Client: What is the target, and where does the starting nanobody sit on it?

Target sequence: MKEIGKMLKKARENIGKTQQQIADEAEVSRAYYADVERGRYTPSLKLLSRLGNLLNIDLNFLKENDGNTSI

Starting nanobody sequence: QVQLVESGGGLVQAGDSLRLSCAASGRSISNYLIGWFRQALGKEREFVAVIISNIDFTYYTDSVKGRFTISRDNAKNTVYLQMNSLKPEDTAVYYCARGTLLFFLSLSGLSGAAYWGQGTQVTVSS

A model of the two together, with the target as the first chain:
């Protein structure tokens, strides 16, 4: 879990957002989100789903799905 | 539509190395999550490794850490799994997949969304 928290931190910093900004967008407390980044908590499945979009990790997969409806 | 084709499986002896390839067709995989699951006979499919190339991050299941390395070659639109120090318990069908963060990090292969390749057999004899 520490590796997952480090990955989330790197992705957030890569897009230039604060923990508060991501927590607000993910509808969780900043304290909880910070603990997830530190590896204290396993992120919930709901949080992982939101973070894939919010951190631009899933961006190309989501764009592909939007385009695939035209096939 | 991106199709994934695994290759590089085979029969090897314990201690050998093998490199699996996951070639993608259609569009560039440079900003996708691409990774590997494996399924041994009579067992559930399990997570092996994932690469998140836009942040240069790799993640491995504990049983393969230090032995397996996931990498990518954007010019060939291909992800590799270098498997060193192979053990009989590594015997499985290895699947390449592309999917969401949830898909890979739930570790079950049952959450999130993904597209799979058809699999390549790796057999490690003692």
């Amino acid at each position: 879990m520490k590796e997952i928290g480090k990955m989330l931190k790197k992705a957030r910093e890569n897009i230039g957002k604060t923990q508060q900004q991501i927590a607000d967008e993910a509808e969780v407390s900043r304290a909880y989100y910070a603990d997830v980044e530190r590896g204290r908590y396993t992120p919930s499945l709901k949080l992982l789903s939101r973070l894939g979009n919010l951190l631009n990790i899933d961006l190309n997969f989501l764009k592909e799905n939007d385009g695939n409806t035209s096939i | 539509q991106v199709q994934l084709v695994e290759s590089g499986g085979g029969l090897v002896q314990a201690g050998d190395s093998l490199r699996l390839s996951c070639a993608a067709s259609g569009r560039s995989i440079s900003n996708y999550l691409i990774g590997w699951f494996r399924q041994a006979l009579g067992k559930e499919r399990e997570f092996v490794a994932v690469i998140i190339s836009n942040i240069d991050f790799t993640y491995y299941t504990d049983s393969v850490k230090g032995r397996f390395t996931i990498s990518r070659d954007n010019a060939k639109n291909t992800v590799y799994l270098q498997m060193n120090s192979l053990k009989p318990e590594d015997t499985a069908v290895y699947y390449c997949a592309r999917g969401t963060l949830l898909f890979f990090l739930s570790l079950s292969g049952l959450s999130g969304a993904a597209y799979w390749g058809q699999g390549t057999q790796v057999t490690v004899s003692s």

Consultant: The target is a DNA-binding transcriptional regulator, the helix-turn-helix domain of the XRE family. Everything said here about structure or binding is a computed prediction, not a laboratory result. Residues are numbered sequentially along each chain. The modelled site is a largely greasy surface: Met7 and Leu48 on helices, Ile57 on a loop, and Phe61 on another helix. Acidic Glu3 and Glu64 lie towards its edges. All three CDRs of the nanobody reach it, with Leu101 in CDR3 touching Met7, Leu48, Gly52 and Ile57.

Client: Take Leu33Ile in CDR1 with Phe57Tyr in CDR2. Leu33 rests on target Ile57, and Phe57 covers Glu3 and Met7. What happens?

Consultant: Predicted binding is reduced, so the parent sequence stays as it is. The model gives no reliable pose for the variant, so its new contacts are unknown. One possible reason is that tyrosine brings a polar hydroxyl close to greasy Met7, but the two swaps can't be separated.

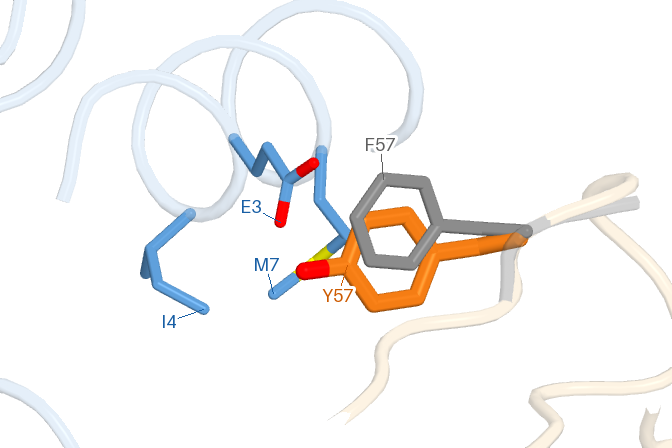
Phe57Tyr laid onto the earlier pose, with the old side chain gray, the new one orange and target residues Glu3, Ile4 and Met7 blue. In every panel, a dashed line is a polar contact in that particular model; only those that persist from model to model count as bonds in the text.

Client: Now Phe57Val with Arg98Tyr in CDR3. Phe57 has the same contacts as before, while Arg98 lies against target Glu64 and forms a salt bridge with it.

Consultant: This pair is computed to be strongly unfavorable, and neither swap is kept. Again the placement is too uncertain to read contacts from. Valine is smaller than phenylalanine and has no ring, and tyrosine can't replace arginine's positive charge. Either change could contribute.

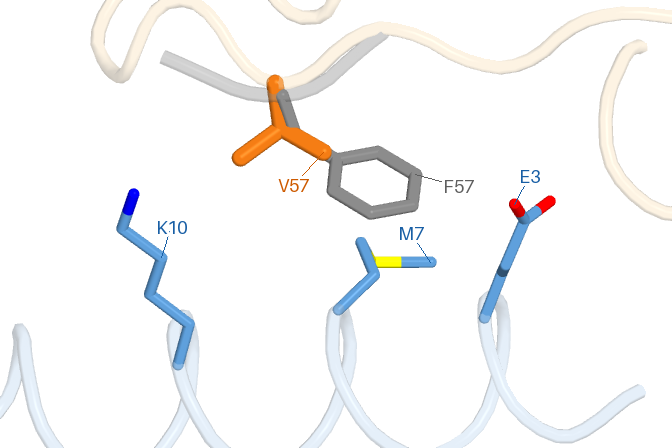
Phe57Val laid onto the earlier pose, near target residues Glu3, Met7 and Lys10.

Client: Next, Asn31Tyr in CDR1 and Leu105Phe in CDR3. Asn31 only grazes target Ile57 and Asn60; Leu105 sits on Ile4 and Leu48.

Consultant: Predicted affinity increases, and both swaps enter the parent sequence. Tyr31 now covers Asn60, Phe61 and Glu64 and hydrogen-bonds to Glu64, while Phe105 rests on Ile4 and Met7. The likely reason is added aromatic surface at both positions, though their shares are unknown. Nearby, the binder's Tyr32 picks up Ile57 and Arg98 picks up Phe61.

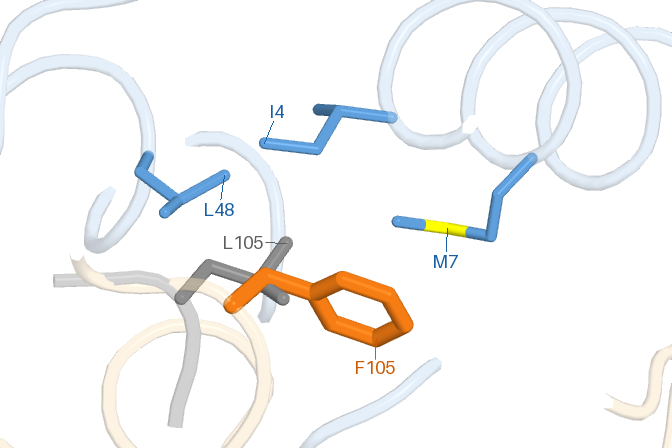
Leu105Phe beside target residues Ile4, Met7 and Leu48.

Client: With that parent, consider Arg98Trp and Ser106Arg, both in CDR3. Arg98 touches Phe61 and keeps its salt bridge with Glu64. Ser106 has only slight contact with Leu45 and Leu48.

Consultant: The variant is expected to hurt binding badly, and the parent is unchanged. No trustworthy pose comes out. Arginine's charge is a poor match for the greasy leucines near position 106, which may be part of the problem; tryptophan's bulk at 98 may be another.

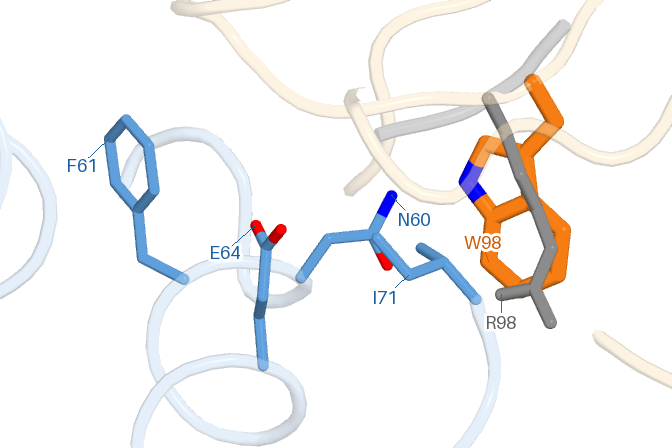
Arg98Trp near target residues Asn60, Phe61, Glu64 and Ile71.

Client: What about Tyr32Val in CDR1 together with Leu101Tyr in CDR3? Tyr32 lies on Ile57. Leu101 reaches Met7, Leu48, Leu51, Gly52 and Ile57, and its backbone hydrogen-bonds to Asp58.

Consultant: Predicted binding is greatly reduced, so both swaps are dropped. The model can't settle on a binding pose. Leu101 is surrounded by mostly greasy target residues, and a larger, more polar tyrosine probably suits them less well. The loss of Tyr32's ring could also matter.

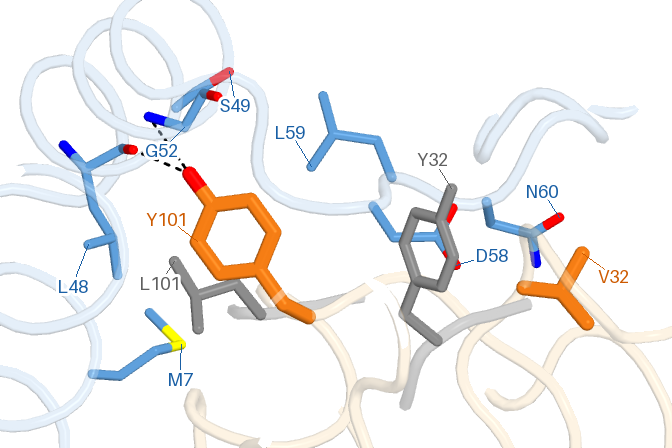
Leu101Tyr and Tyr32Val with target residues Met7, Leu48, Ser49, Gly52, Asp58, Leu59 and Asn60.

Client: Then Arg98Thr and Ser108Asn, again in CDR3. Arg98 still has Phe61 and the Glu64 salt bridge; Ser108 has no lasting contact with the target.

Consultant: This one is computed to be favorable, and both swaps join the parent sequence. Thr98 makes only marginal contact with Phe61, and Asn108 stays clear of the target. The salt bridge is gone, yet the prediction improves, so that charge pair seems dispensable. The visible contacts don't explain the gain.

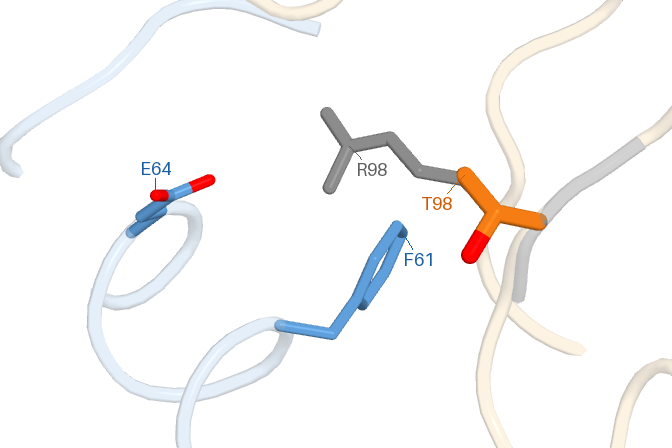
Arg98Thr beside target residues Phe61 and Glu64.

Client: Phe57Trp in CDR2 with Tyr115Asn in CDR3? In this parent Phe57 lies on Met7, and Tyr115 sits against Phe61 and hydrogen-bonds to Asn65.

Consultant: Predicted affinity decreases sharply, and the parent stands. The variant has no dependable pose. Tryptophan keeps an aromatic ring but is larger than phenylalanine, so it may not fit beside Met7. Asparagine also gives up Tyr115's ring, so the blame can't be assigned.

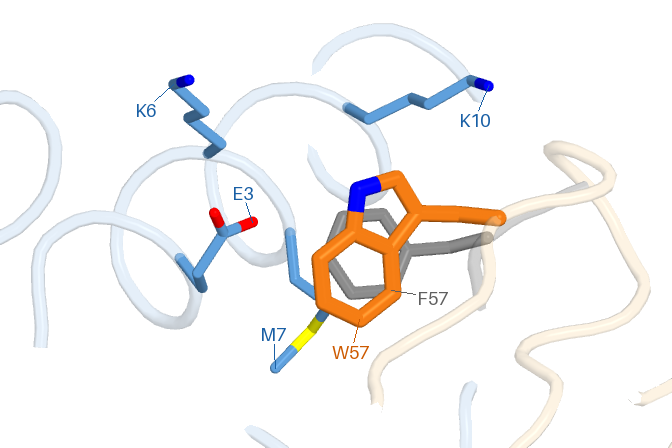
Phe57Trp laid onto the earlier pose, near target residues Glu3, Lys6, Met7 and Lys10.

Client: Try Tyr31Thr in CDR1 with Tyr59Arg in CDR2. Tyr31 covers Asn60, Phe61 and Glu64 and hydrogen-bonds to Glu64; Tyr59 packs against Glu3.

Consultant: The pair is expected to hurt, and it isn't adopted. Thr31 keeps only Asn60, and Arg59 has little contact with Glu3 despite their opposite charges. The binder's Tyr32 gains a hydrogen bond to Glu64, but that doesn't rescue the variant. Lost side-chain surface at the two positions is a reasonable, unproven explanation.

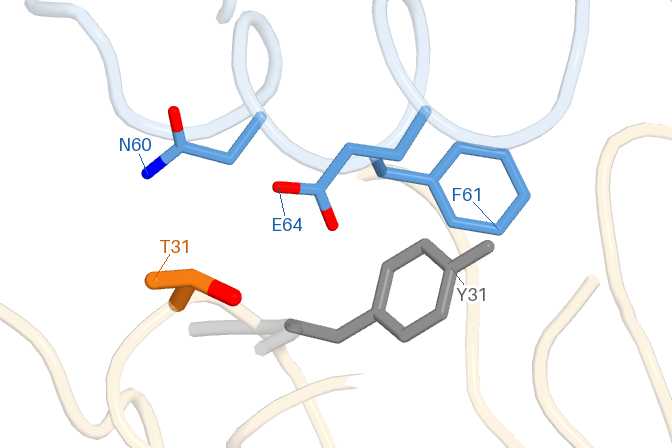
Tyr31Thr with target residues Asn60, Phe61 and Glu64.

Client: Phe57Tyr can also be paired with Ser106Asp in CDR3. Phe57 touches Met7, and Ser106 skims Leu45.

Consultant: Predicted binding falls steeply, leaving the parent as it was. Contacts can't be assigned with confidence. Aspartate puts a negative charge near a greasy leucine, and tyrosine puts a hydroxyl near Met7; either may be poorly tolerated.

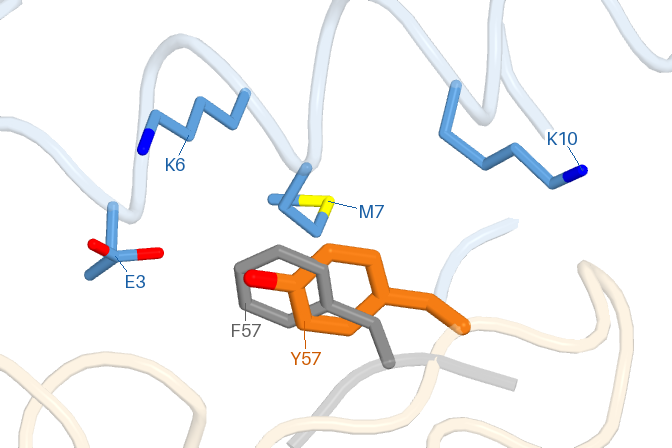
Phe57Tyr near target residues Glu3, Lys6, Met7 and Lys10.

Client: How about Phe57Leu in CDR2 and Leu101Trp in CDR3? Phe57 is on Met7. Leu101 contacts Met7, Leu48, Gly52 and Ile57, with its backbone hydrogen bond to Asp58.

Consultant: The swaps are computed to be highly unfavorable together, so neither is carried forward. The interface isn't resolved reliably. Tryptophan is greasy like leucine but much bulkier, which suggests that size matters at position 101. Leucine at 57 also loses the aromatic ring.

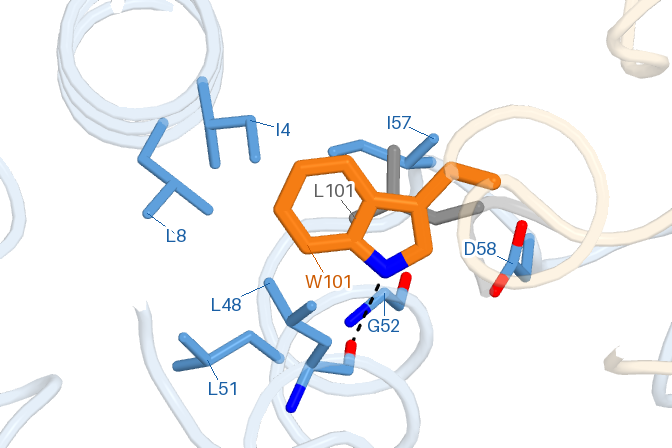
Leu101Trp among target residues Ile4, Leu8, Leu48, Leu51, Gly52, Ile57 and Asp58.

Client: Arg27Leu in CDR1 with Tyr59Val in CDR2? Here Arg27 lies along Glu64, and Tyr59 is against Glu3.

Consultant: Predicted affinity decreases, and the parent sequence remains. Leu27 has no steady contact with the target, whereas Val59 still touches Glu3. The binder's Lys65 even forms a salt bridge with Glu3. Leucine can't offer Glu64 a positive charge, but whether that drives the loss is unclear.

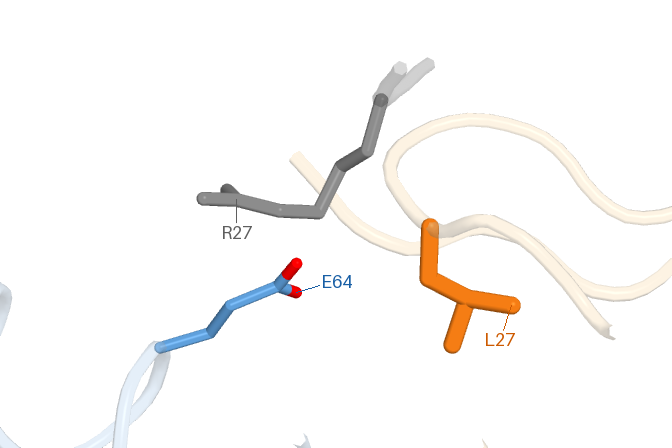
Arg27Leu, with the old binder laid onto the new pose, near target residue Glu64.

Client: Now Arg27Asp in CDR1 and Ile55Asp in CDR2. Arg27 lies along Glu64; Ile55 packs on Met7, Ala11 and Asn14, and its backbone hydrogen-bonds to Lys10.

Consultant: This is expected to hurt severely, and the parent doesn't change. There is no credible pose to inspect. Asp27 would bring a negative charge towards negative Glu64, while Asp55 would put one beside greasy Met7 and Ala11. Both look like poor chemical matches.

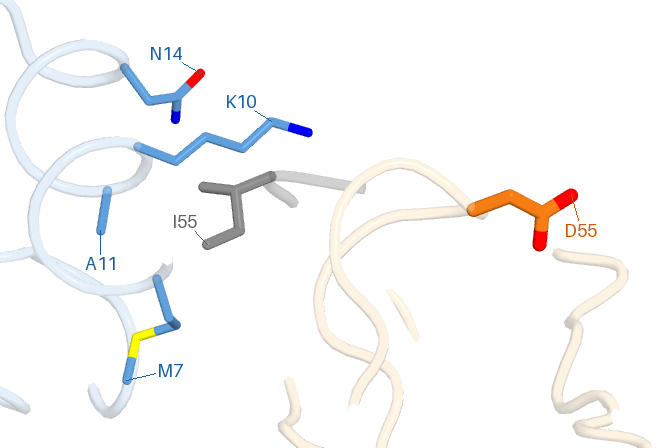
Ile55Asp laid onto the earlier pose, near target residues Met7, Lys10, Ala11 and Asn14.

Client: Ile29Val in CDR1 and Leu107Met in CDR3 come next. Neither old residue has a steady contact with the target.

Consultant: Predicted binding is essentially unchanged, so the parent is kept. Val29 just reaches Asn60, and Met107 remains off the target. Both swaps exchange one greasy side chain for another away from the main contacts, which fits the flat result.

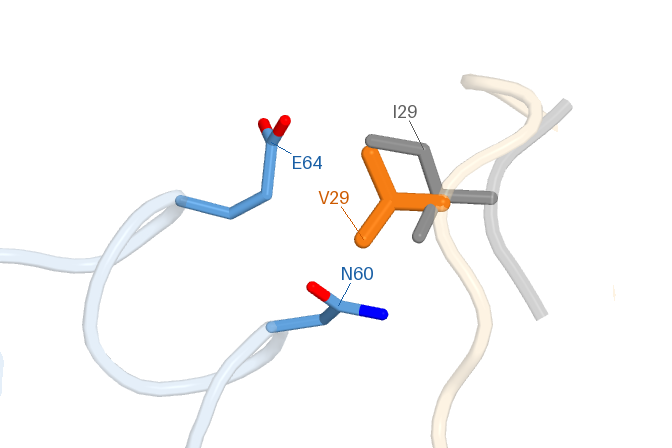
Ile29Val near target residues Asn60 and Glu64.

Client: Consider two neighbors in CDR1, Tyr31Phe and Tyr32Asn. Tyr31 covers Asn60, Phe61 and Glu64 with a hydrogen bond to Glu64; Tyr32 rests on Ile57.

Consultant: Predicted binding is improved, and both swaps enter the parent. Phe31 has no lasting target contact, and Arg27 lets go of Glu64. Asn32, however, uses its side chain to hydrogen-bond to the backbone of Ile57. That polar contact may help, but it doesn't clearly outweigh the losses, so the gain is only partly explained.

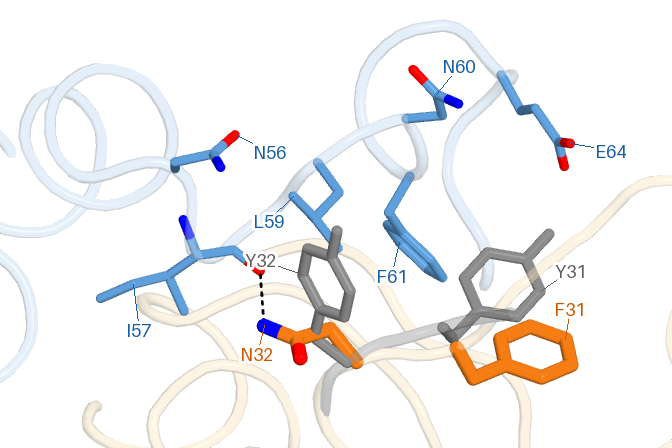
Tyr32Asn and Tyr31Phe with target residues Asn56, Ile57, Leu59, Asn60, Phe61 and Glu64.

Client: With this parent, Leu33Lys in CDR1 and Gly99Leu in CDR3? Leu33 packs on Ile57; Gly99 comes just within reach of Phe61.

Consultant: The result is strongly unfavorable by prediction, and both swaps are left out. The variant's position on the target is unclear. A charged lysine is a poor partner for greasy Ile57, though leucine's extra bulk at 99 could be equally important.

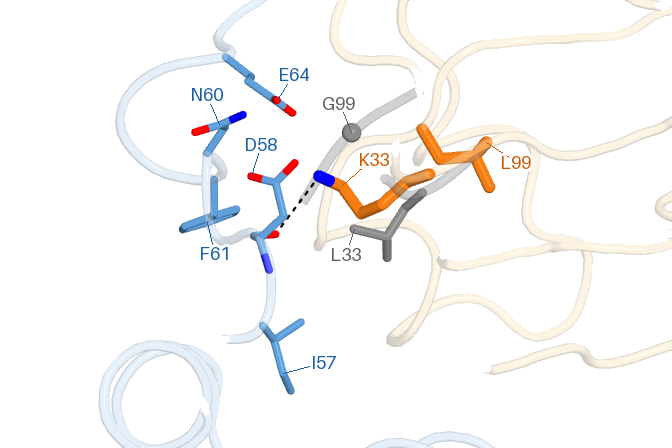
Leu33Lys and Gly99Leu near target residues Ile57, Asp58, Asn60, Phe61 and Glu64.

Client: Phe57Ser in CDR2 with Phe105Leu in CDR3? Phe57 covers Met7, and Phe105 covers Ile4 and Met7.

Consultant: Predicted binding is reduced, and the parent holds. Ser57 makes only faint contact with Met7 and Lys10, and Leu105 sits on Ile4 and Leu48. The binder's Tyr59 gains Ile4, but Asp56 loses its backbone hydrogen bond to Lys10. Replacing two aromatic rings with smaller side chains is the likely cost.

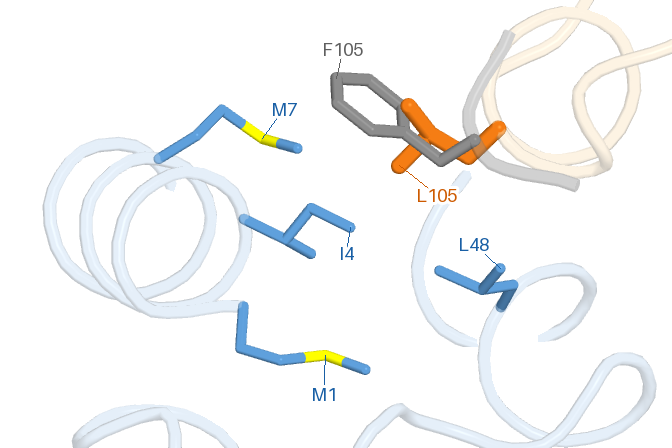
Phe105Leu near target residues Met1, Ile4, Met7 and Leu48.

Client: What do Ile55Leu in CDR2 and Tyr115Gln in CDR3 do? Ile55 packs on Met7, Lys10, Ala11 and Asn14, with its backbone bonded to Lys10. Tyr115 lies on Phe61.

Consultant: Predicted affinity stays about level, so the parent isn't replaced. Leu55 holds Met7 and Ala11, adds Ile57 and keeps its backbone hydrogen bond to Lys10. Gln115 loses steady contact, and Asp56 loses its bond to Lys10, but Ile52 gains Ile57 and Phe57 gains Glu3. Leucine is as greasy as isoleucine, which fits the mild effect.

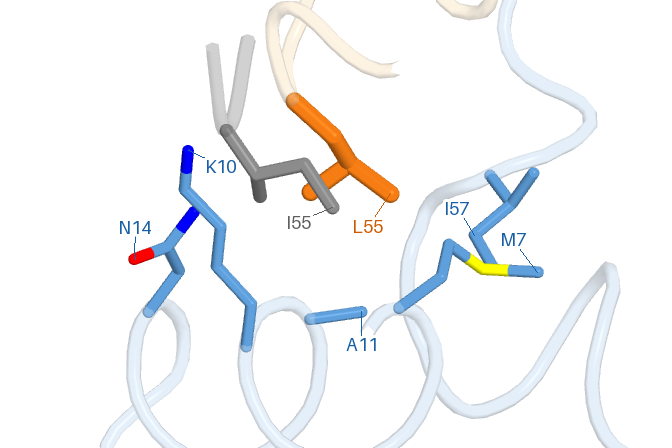
Ile55Leu near target residues Met7, Lys10, Ala11, Asn14 and Ile57.

Client: And Leu33Gly in CDR1 with Ala114Asn in CDR3? Leu33 is on Ile57, while Ala114 barely meets Phe61.

Consultant: Predicted binding drops heavily, and the parent sequence is retained. No firm contacts can be given. Glycine has no side chain to cover Ile57, a plausible loss, although the larger, polar asparagine near Phe61 may also contribute.

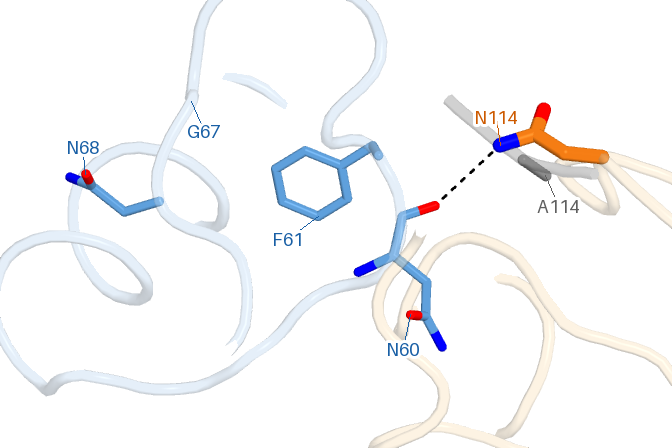
Ala114Asn near target residues Phe61, Asn60, Gly67 and Asn68.

Client: Which sequence ends up best?

Consultant: It is the last parent, which carries Asn31Phe, Tyr32Asn, Arg98Thr, Leu105Phe and Ser108Asn relative to the start. Its predicted binding is far better than the starting design's, with moderate confidence in the modelled interface.

Best design: QVQLVESGGGLVQAGDSLRLSCAASGRSISFNLIGWFRQALGKEREFVAVIISNIDFTYYTDSVKGRFTISRDNAKNTVYLQMNSLKPEDTAVYYCATGTLLFFFSLNGLSGAAYWGQGTQVTVSS

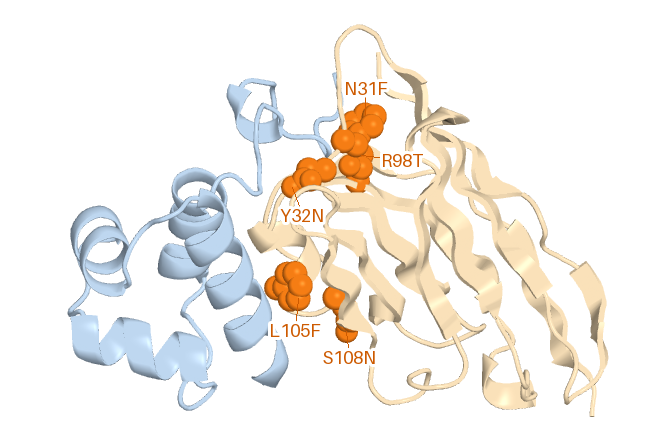
The whole final complex, with the target pale blue, the binder pale orange and the side chains that differ from the start shown as orange spheres.

Client: So what does this target want from a binder?

Consultant: The predictions favor greasy side chains of the right size over the central patch. Leu101 faces Met7, Leu48, Leu51, Gly52 and Ile57, and both larger aromatics tried there came in losing pairs. Leu33 covers Ile57; isoleucine, lysine and glycine all accompanied losses. Phenylalanine is favored at 57, beside Met7, since tyrosine, valine, tryptophan, leucine and serine all appeared in weaker variants. At 105, phenylalanine came with a gain and the return to leucine with a loss. Because these swaps were made in pairs, each lesson is a tendency, not proof.

Position 55 needs a greasy residue by Met7 and Ala11: leucine was tolerated, while aspartate came with a large loss. At 32, asparagine's hydrogen bond to the backbone of Ile57 looks useful. At 98, small, polar threonine is favored over arginine, even without the Glu64 salt bridge, while tyrosine and tryptophan came with large losses. Tyr115 looks less critical, since glutamine was tolerated in one pair.

The predictions advise against charge near the greasy patch, as at 33, 55 and 106, and against negative charge facing Glu64. They also caution against counting contacts alone: two of the improved variants gave up contacts with Glu64.